Antibody Fv against a putative nucleotidyltransferase from Gloeocapsa

The target is a putative nucleotidyltransferase from the cyanobacterium Gloeocapsa sp. PCC 73106, and the sequence shown may be one domain of a larger protein. Enzymes of this broad family transfer nucleotide groups onto other molecules. The binder is an antibody Fv, one VH and one VL. Residues are numbered sequentially along each chain as shown.

Target sequence: MLSLLDVSAQEITLFCKQWKIRELSLFGSILRDDFTPKSDIDFLVSFQPDAQWSLLDLIKMEYQLQEILKRKIDLVVKETIENSDNWIRKQSILKNTKIIYGEGSSNSIGYC

Starting design: VH: EVKLQESGGGLVQPGGSLKLSCATSGFTVYNYFMYWVRQTPEKRLEWVAYIAALTDQTYYPDTVKGRFTISRDNAKNTLYLQMSRLKSEDTAMYYCARVDDTKAMNYWGQGTTVTVSS VL: DIVLTQSPSSLSASLGDTITITCHASQNVYTAFSWYQQKPGNIPKLLIYKASNLYTGVPSRFSGSGSGTGFTLTISSLQPEDIATYYCQQYWSDNTTFGGGTKLEIK

Here is the predicted structure of the unmutated complex.
Amino acid sequence: MLSLLDVSAQEITLFCKQWKIRELSLFGSILRDDFTPKSDIDFLVSFQPDAQWSLLDLIKMEYQLQEILKRKIDLVVKETIENSDNWIRKQSILKNTKIIYGEGSSNSIGYC
Amino acid sequence: EVKLQESGGGLVQPGGSLKLSCATSGFTVYNYFMYWVRQTPEKRLEWVAYIAALTDQTYYPDTVKGRFTISRDNAKNTLYLQMSRLKSEDTAMYYCARVDDTKAMNYWGQGTTVTVSS
Amino acid sequence: DIVLTQSPSSLSASLGDTITITCHASQNVYTAFSWYQQKPGNIPKLLIYKASNLYTGVPSRFSGSGSGTGFTLTISSLQPEDIATYYCQQYWSDNTTFGGGTKLEIK
């Protein structure tokens, strides 16, 4: 895993708490050998059940992550992928993910 | 293949009502932020409504708030725009559009024309 | 509302030219900014998102730059199929807005 994520872990944790994030995961090239300094960082996000975010809220989340990591960010809502009719994209994304914040249904959130 | 097709446009008198439909295929409408955007005779683009992905939350600019209602029928995979108390300035080509991971409107329908005239 | 002032309103250029279209936002929109192409008689198509990201399938002769309040679309090596009206859009605010458009003609 990139050392950038280790350095920014506290900021990412505060970000996730601010936005009622239940789970934040990496996917895409950052988990493969073809990741480069110019590659976007792809995140899957799931929210607490009571979160109701507008499109503007999702855009602000992406921009905040971009400011934390100093990289272009793609933020994708996990449930949209899980519910997708596009089998190829769904399988490609969900088969290789790494959770970086949150866990399960109750107590996986770190202390911050 | 992603497709969007609007229908229900026509000529209506001021104060009248009209309901537009956007039939979609190649994706599940519930999973995406969906917009109605209009293009005026002067070729200006203006959004008039959107509905959130995965929830029933709806949003409107002040120019149409209280007069227009966006909705969707998930069983029919169809987006709607109910327009009421129409004014001449509502005359436009009306498009439905899908927003994806880009956060921009990357798929547009062909449009349906609404003309409000006495 | 965030006002987008797009210039020029129309432009005439020769095949093979490089042209620029500018868009000024009345408030900081960071990089929440996109460009669309609308060919005559057709629907709008996304070209650029997040100020500088080229959308899938868009020729590399299109490029976008800028952040904050000043944004530029550059089209190099103009082709006949580039005859269109080009629109900028900001999507930083709840009330997304579009520029007035730039009509491009090729001599």

Structures and outcomes alike are computed here: each reported effect on binding comes from a calculation on the modelled interface, and none from an experiment.

The site on the target mixes greasy and charged surface. One helix supplies Leu55, Leu56, Leu58, Ile59, Glu62 and Tyr63, and the loop just before it supplies Gln52 and Ser54. A strand contributes Ile73 through Val77, with Lys72 beside it. Further helical positions, Glu79, Thr80, Asn83 and Arg89, complete the patch.

In the starting model, VH covers much of this surface. Phe33, Tyr35, Tyr50 and Val99 gather around target Leu55, with Phe33 also reaching Ser54 and Leu58. Asp101 pairs with target Arg89, and Lys103 pairs with target Glu62. On the VL side, Tyr91 and Trp92 sit against target Ile59, Tyr30 meets target Tyr63, and Lys50 forms salt bridges with target Glu62 and Asp74. This is the first working design, and each mutant below is compared with the working design of its moment.

The first mutant carries D94I in VL. For this binder, D94I is predicted to hinder binding. Asp94 lies in CDR-L3 and rests against target Leu56. The isoleucine is more hydrophobic, which might seem to suit a leucine, yet in the model it makes only marginal contact there. Elsewhere VH Lys103 gains packing on target Leu55 and Leu58, while VH Tyr59 loses target Ser54. The lost contact at Leu56 may contribute, but the mixed changes do not fully explain the result. Asp94 stays.

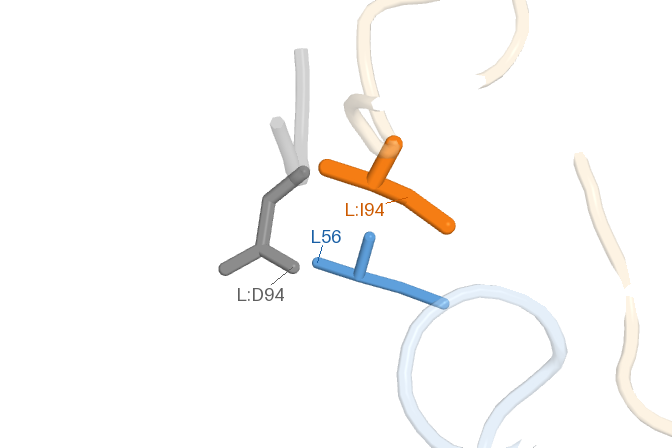
Close-up of D94I in VL with target Leu56; the old side chain is gray, the new one orange and the target's residue blue. Here and below, any dashes link polar atoms that lie close in one sampled model; the discussion ignores those that don't recur across predictions.

The next mutant carries W92I, also in CDR-L3 of VL. Provided W92I is present, the binder's hold on the target is expected to loosen. Trp92 spreads over target Ile59, Lys60 and Tyr63; Ile92 keeps only Tyr63. A new hydrogen bond from VL Ser52 to target Lys72 does not rescue the prediction. The likely reason is size: isoleucine is smaller than tryptophan and has no aromatic ring, so it covers less of this surface. The working design keeps Trp92.

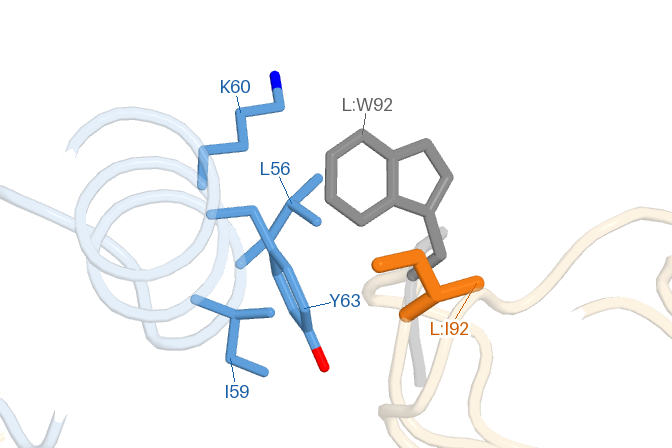
Close-up of W92I in VL with target Leu56, Ile59, Lys60 and Tyr63.

Attention moves to CDR-H2 of VH, with L54K. The log entry for L54K against the working design reads: predicted worse. Leu54 packs on target Glu79. Lysine carries the charge that should attract a glutamate, but the model shows no salt bridge, only a faint touch. VH Gln57 also loses its packing on target Gln52, although new contacts form elsewhere, including a hydrogen bond from VH Tyr32 to the backbone of target Asn83. Opposite charge alone evidently does not replace the leucine's packing in this model. Leu54 remains.

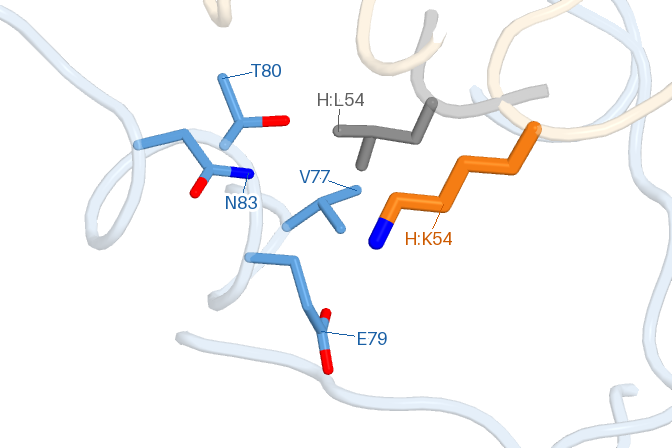
Close-up of L54K in VH with target Val77, Glu79, Thr80 and Asn83.

N31D changes a CDR-H1 residue of VH. This mutant is classified as affinity-neutral by prediction. Asn31 packs on target Asn83 and hydrogen-bonds to its backbone. Asp31 still packs on Asn83 and hydrogen-bonds to it, and its own backbone now also bonds to target Thr80. The two side chains are similar in size and both polar, which probably lets the contact survive. The edit is not carried forward, so position 31 remains asparagine.

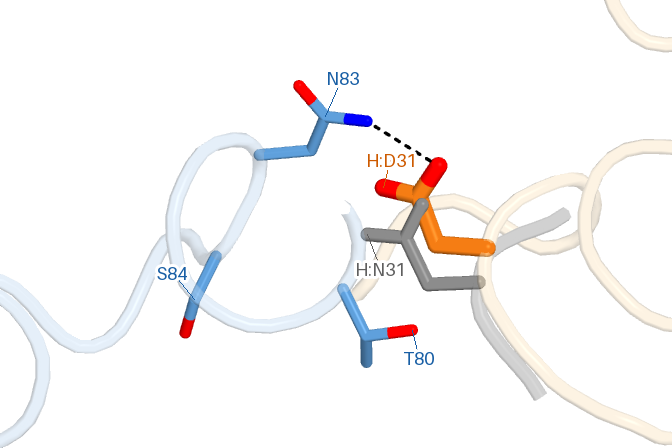
Close-up of N31D in VH with target Thr80, Asn83 and Ser84.

T55N sits in CDR-H2 of VH, next to Leu54. All told, the T55N variant is predicted to bind the target more strongly. Thr55 has no steady contact with the target, whereas Asn55 packs on target Gln52. Asparagine is somewhat larger than threonine and carries a polar amide, as glutamine does, so a plausible reason is that it suits this polar neighbour and puts an idle position to use. T55N enters the working design.

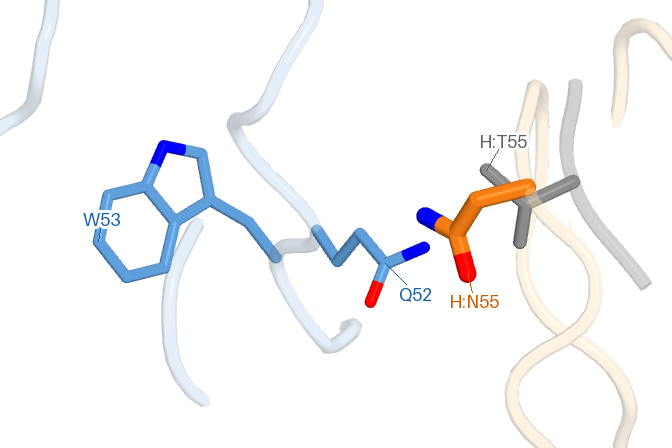
Close-up of T55N in VH with target Gln52 and Trp53.

Two residues along the same loop is Gln57, changed here by Q57N. The entry for this variant carries the verdict of equivalent binder, again a prediction. Gln57 packs on target Gln52 and hydrogen-bonds to it, while Asn57 hardly reaches it. Asparagine has the same amide on a shorter side chain, which probably accounts for the lost contact. That the loss leaves predicted binding unchanged suggests this contact contributes little. Gln57 is retained.

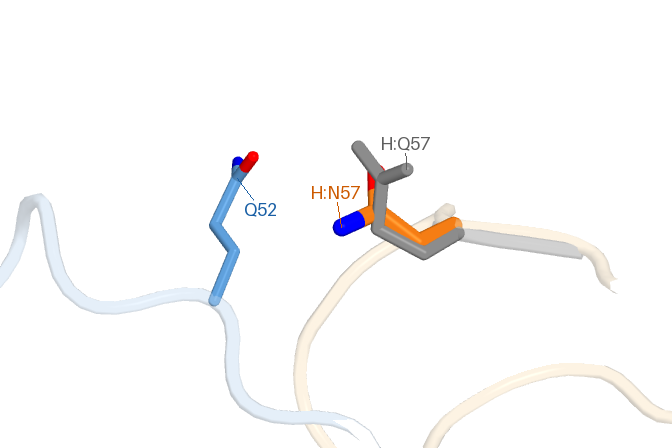
Close-up of Q57N in VH with target Gln52.

A53M is another CDR-H2 edit in VH. For this binder, A53M is predicted to help binding. Ala53 is too short to make a steady contact with the target; Met53 packs on target Val77. Both of those side chains are nonpolar, and methionine is much larger than alanine, so added hydrophobic contact is the likely source of the gain. The working design now contains both T55N and A53M.

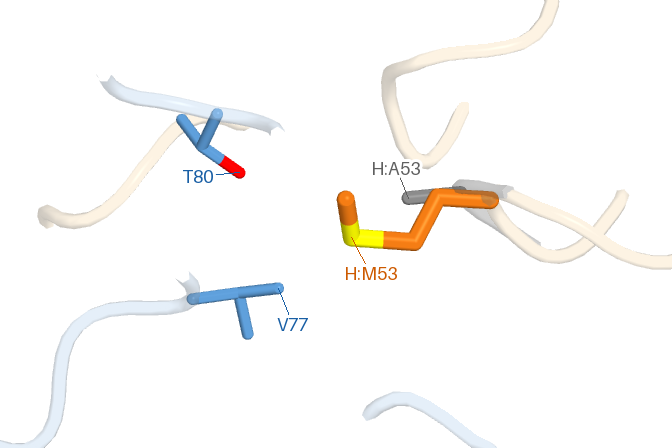
Close-up of A53M in VH with target Val77 and Thr80.

On the VL side, Y30R alters CDR-L1. Provided Y30R is present, the binder's hold on the target is expected to stay as it is. Tyr30 packs on target Tyr63, and so does Arg30, since arginine is also long enough to lie against an aromatic ring. Farther away, VH Tyr50 loses a hydrogen bond to the backbone of target Leu55, without a predicted penalty overall. The tyrosine is kept.

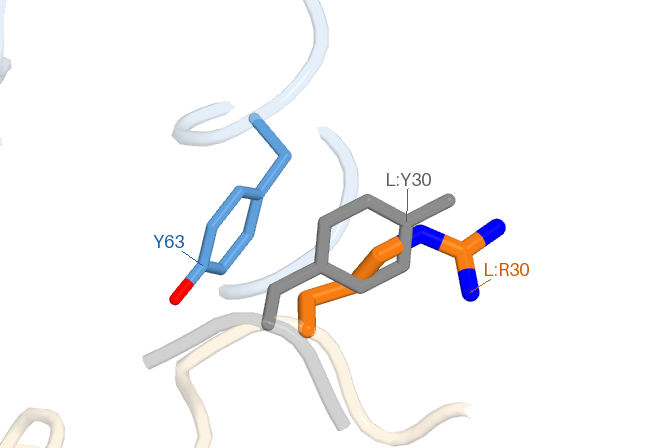
Close-up of Y30R in VL with target Tyr63.

G26L falls near the start of CDR-H1 in VH. The log entry for G26L against the working design reads: predicted equivalent. Gly26 only grazes target Asp85, and Leu26 does no more. Leucine adds hydrophobic bulk, but at the rim of the interface it finds nothing to pack against, which fits the lack of effect. Gly26 stays in place.

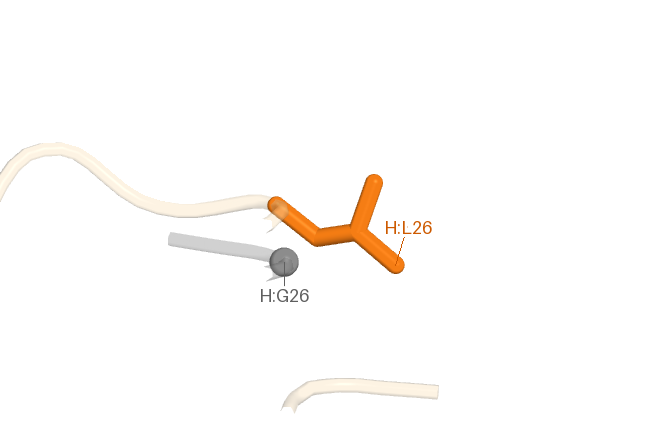
Close-up of G26L in VH, with no target residue close enough to be drawn.

D101E lengthens an acidic side chain in CDR-H3 of VH. The mutant is classified as affinity-neutral, as a prediction. Asp101 packs on target Val76 and forms a salt bridge with target Arg89, and Glu101 does both as well. The negative charge is conserved, so an unchanged result is unsurprising. The working design goes on with Asp101.

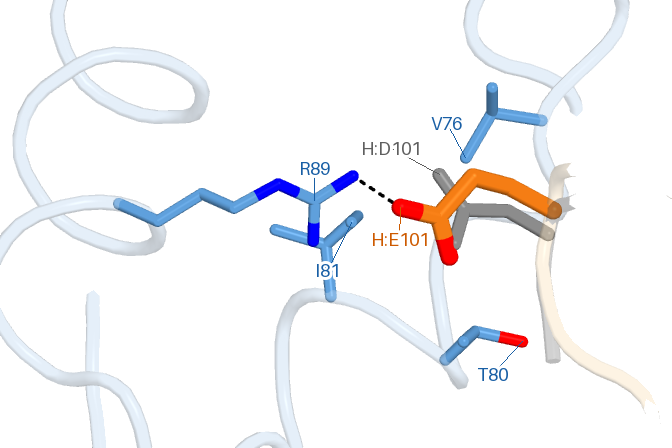
Close-up of D101E in VH with target Val76, Thr80, Ile81 and Arg89.

N53E introduces a charge in CDR-L2 of VL. All told, the N53E variant is predicted to bind the target no differently. Asn53 makes only slight contact with target Lys72. Glu53 forms a salt bridge with that lysine, but it also comes close to target Asp40, which has the same negative charge. Attraction to one and repulsion from the other may roughly cancel. Asn53 is kept.

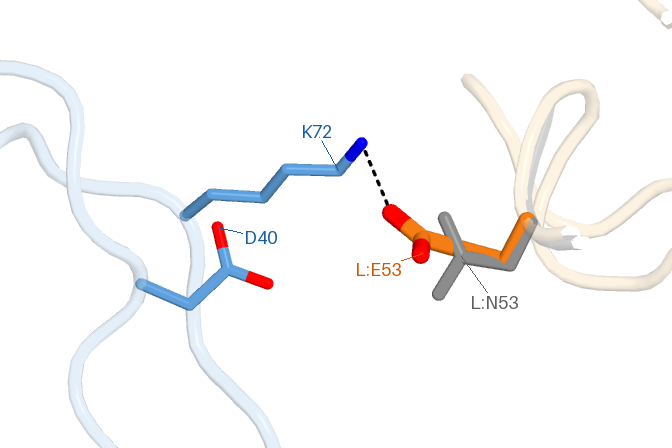
Close-up of N53E in VL with target Asp40 and Lys72.

F33Y adds a hydroxyl group to a central CDR-H1 residue of VH. The entry for this variant reads equivalent binder, by prediction. Phe33 packs on target Ser54, Leu55 and Leu58. Tyr33 keeps all three and adds hydrogen bonds to the backbone of target Trp53 and Ser54. The aromatic ring is common to both, which fits the retained packing, but the contacts do not show why the extra bonds bring no predicted gain. Phe33 remains.

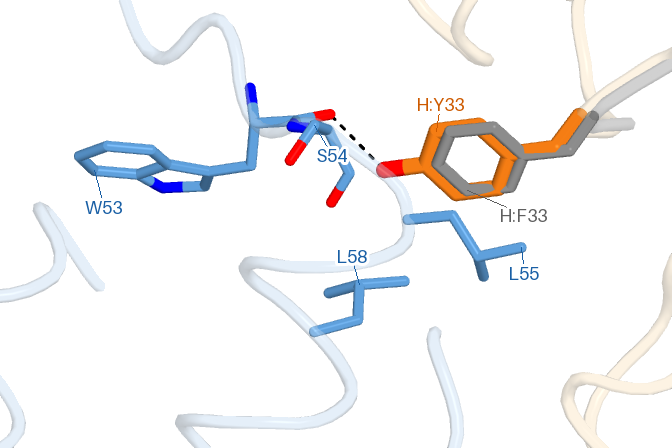
Close-up of F33Y in VH with target Trp53, Ser54, Leu55 and Leu58.

Q57S returns to Gln57 in CDR-H2 of VH. For this binder, Q57S is predicted to be binding-neutral. Gln57 packs on target Gln52, and the much smaller Ser57 scarcely meets it. As with Q57N, shortening the side chain costs the contact but not the predicted affinity, so this position again appears to carry little weight. The glutamine is left in place.

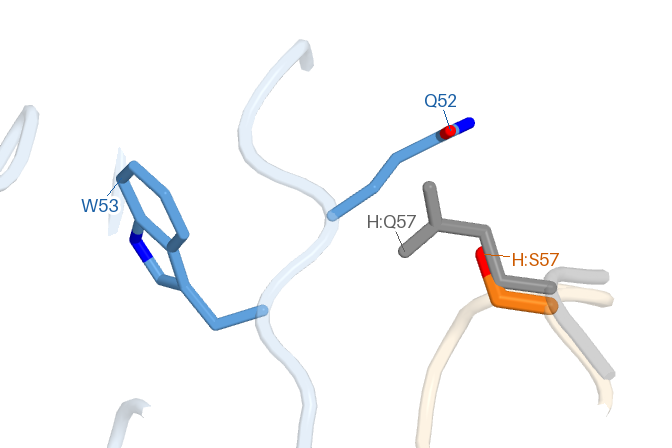
Close-up of Q57S in VH with target Gln52 and Trp53.

Y30W returns to CDR-L1 of VL. Provided Y30W is present, the predicted hold on the target neither tightens nor loosens. Tyr30 packs on target Tyr63, and Trp30 does the same. The larger aromatic ring gains no additional target residue, which may be why it offers no advantage. Tyr30 stays.

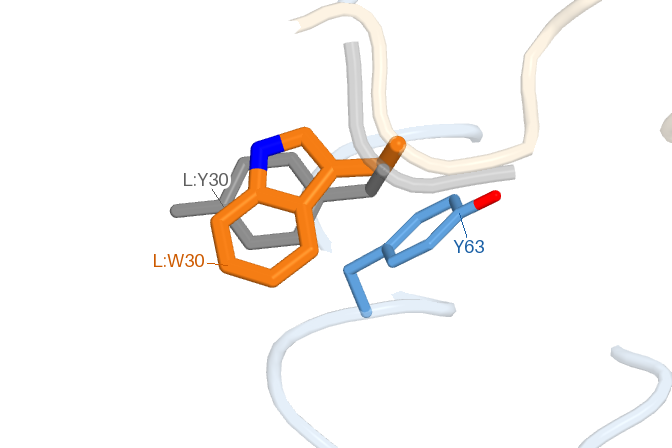
Close-up of Y30W in VL with target Tyr63.

D101S returns to CDR-H3 of VH and removes the acid altogether. The log entry for D101S against the working design reads: predicted equivalent. Asp101 packs on target Val76 and pairs with target Arg89. Ser101 still packs on Val76 but, being uncharged, has no salt bridge, and VH Asn31 loses its packing on target Asn83. Since predicted binding holds, the Arg89 salt bridge seems to add little here. The edit is not adopted, and Asp101 remains.

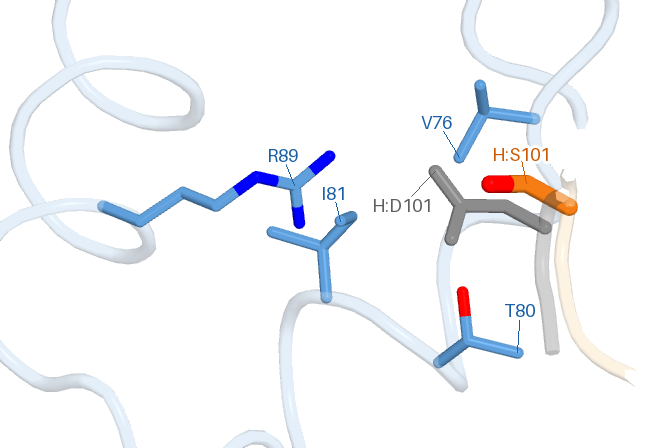
Close-up of D101S in VH with target Val76, Thr80, Ile81 and Arg89.

The best design overall is therefore the start plus T55N and A53M, both in CDR-H2 of VH. It is predicted to bind better than the start, and its modelled interface merits moderate confidence.

Final design: VH: EVKLQESGGGLVQPGGSLKLSCATSGFTVYNYFMYWVRQTPEKRLEWVAYIAMLNDQTYYPDTVKGRFTISRDNAKNTLYLQMSRLKSEDTAMYYCARVDDTKAMNYWGQGTTVTVSS VL: DIVLTQSPSSLSASLGDTITITCHASQNVYTAFSWYQQKPGNIPKLLIYKASNLYTGVPSRFSGSGSGTGFTLTISSLQPEDIATYYCQQYWSDNTTFGGGTKLEIK

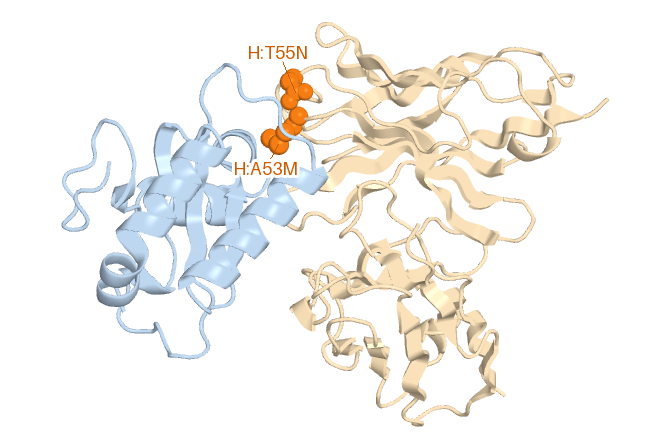
The whole final complex, with the target pale blue, the binder pale orange, and the side chains that differ from the start as orange spheres.

Taken together, the predictions favor a binder that covers the target's greasy helix with aromatic side chains and fills idle places at the edge. At the centre, VH Phe33, Tyr35, Tyr50 and Val99 surround target Leu55. Position 33 wants an aromatic ring as far as tested, with tyrosine serving as well as phenylalanine. In VL, position 92 favors the broad tryptophan over isoleucine against target Ile59 and Tyr63.

In CDR-H2, position 53 favors a long nonpolar side chain near target Val77, and position 55 favors asparagine near target Gln52. Position 54 favors leucine; lysine is the choice to avoid, despite target Glu79 nearby. Isoleucine is likewise disfavored at VL position 94, for reasons the contacts leave partly open.

Other positions look tolerant. VH 57 accepts shorter polar residues, VH 101 accepts glutamate or serine, and VL 30 accepts arginine or tryptophan. VH Lys103 and VL Lys50 form salt bridges with target Glu62, and Lys50 also with Asp74, but neither lysine was varied, so their importance remains untested. The broader lesson is that a new contact does not guarantee a gain: the predictions reward filling an empty position with a matching side chain more than adding a charge or hydrogen bond where contact already exists.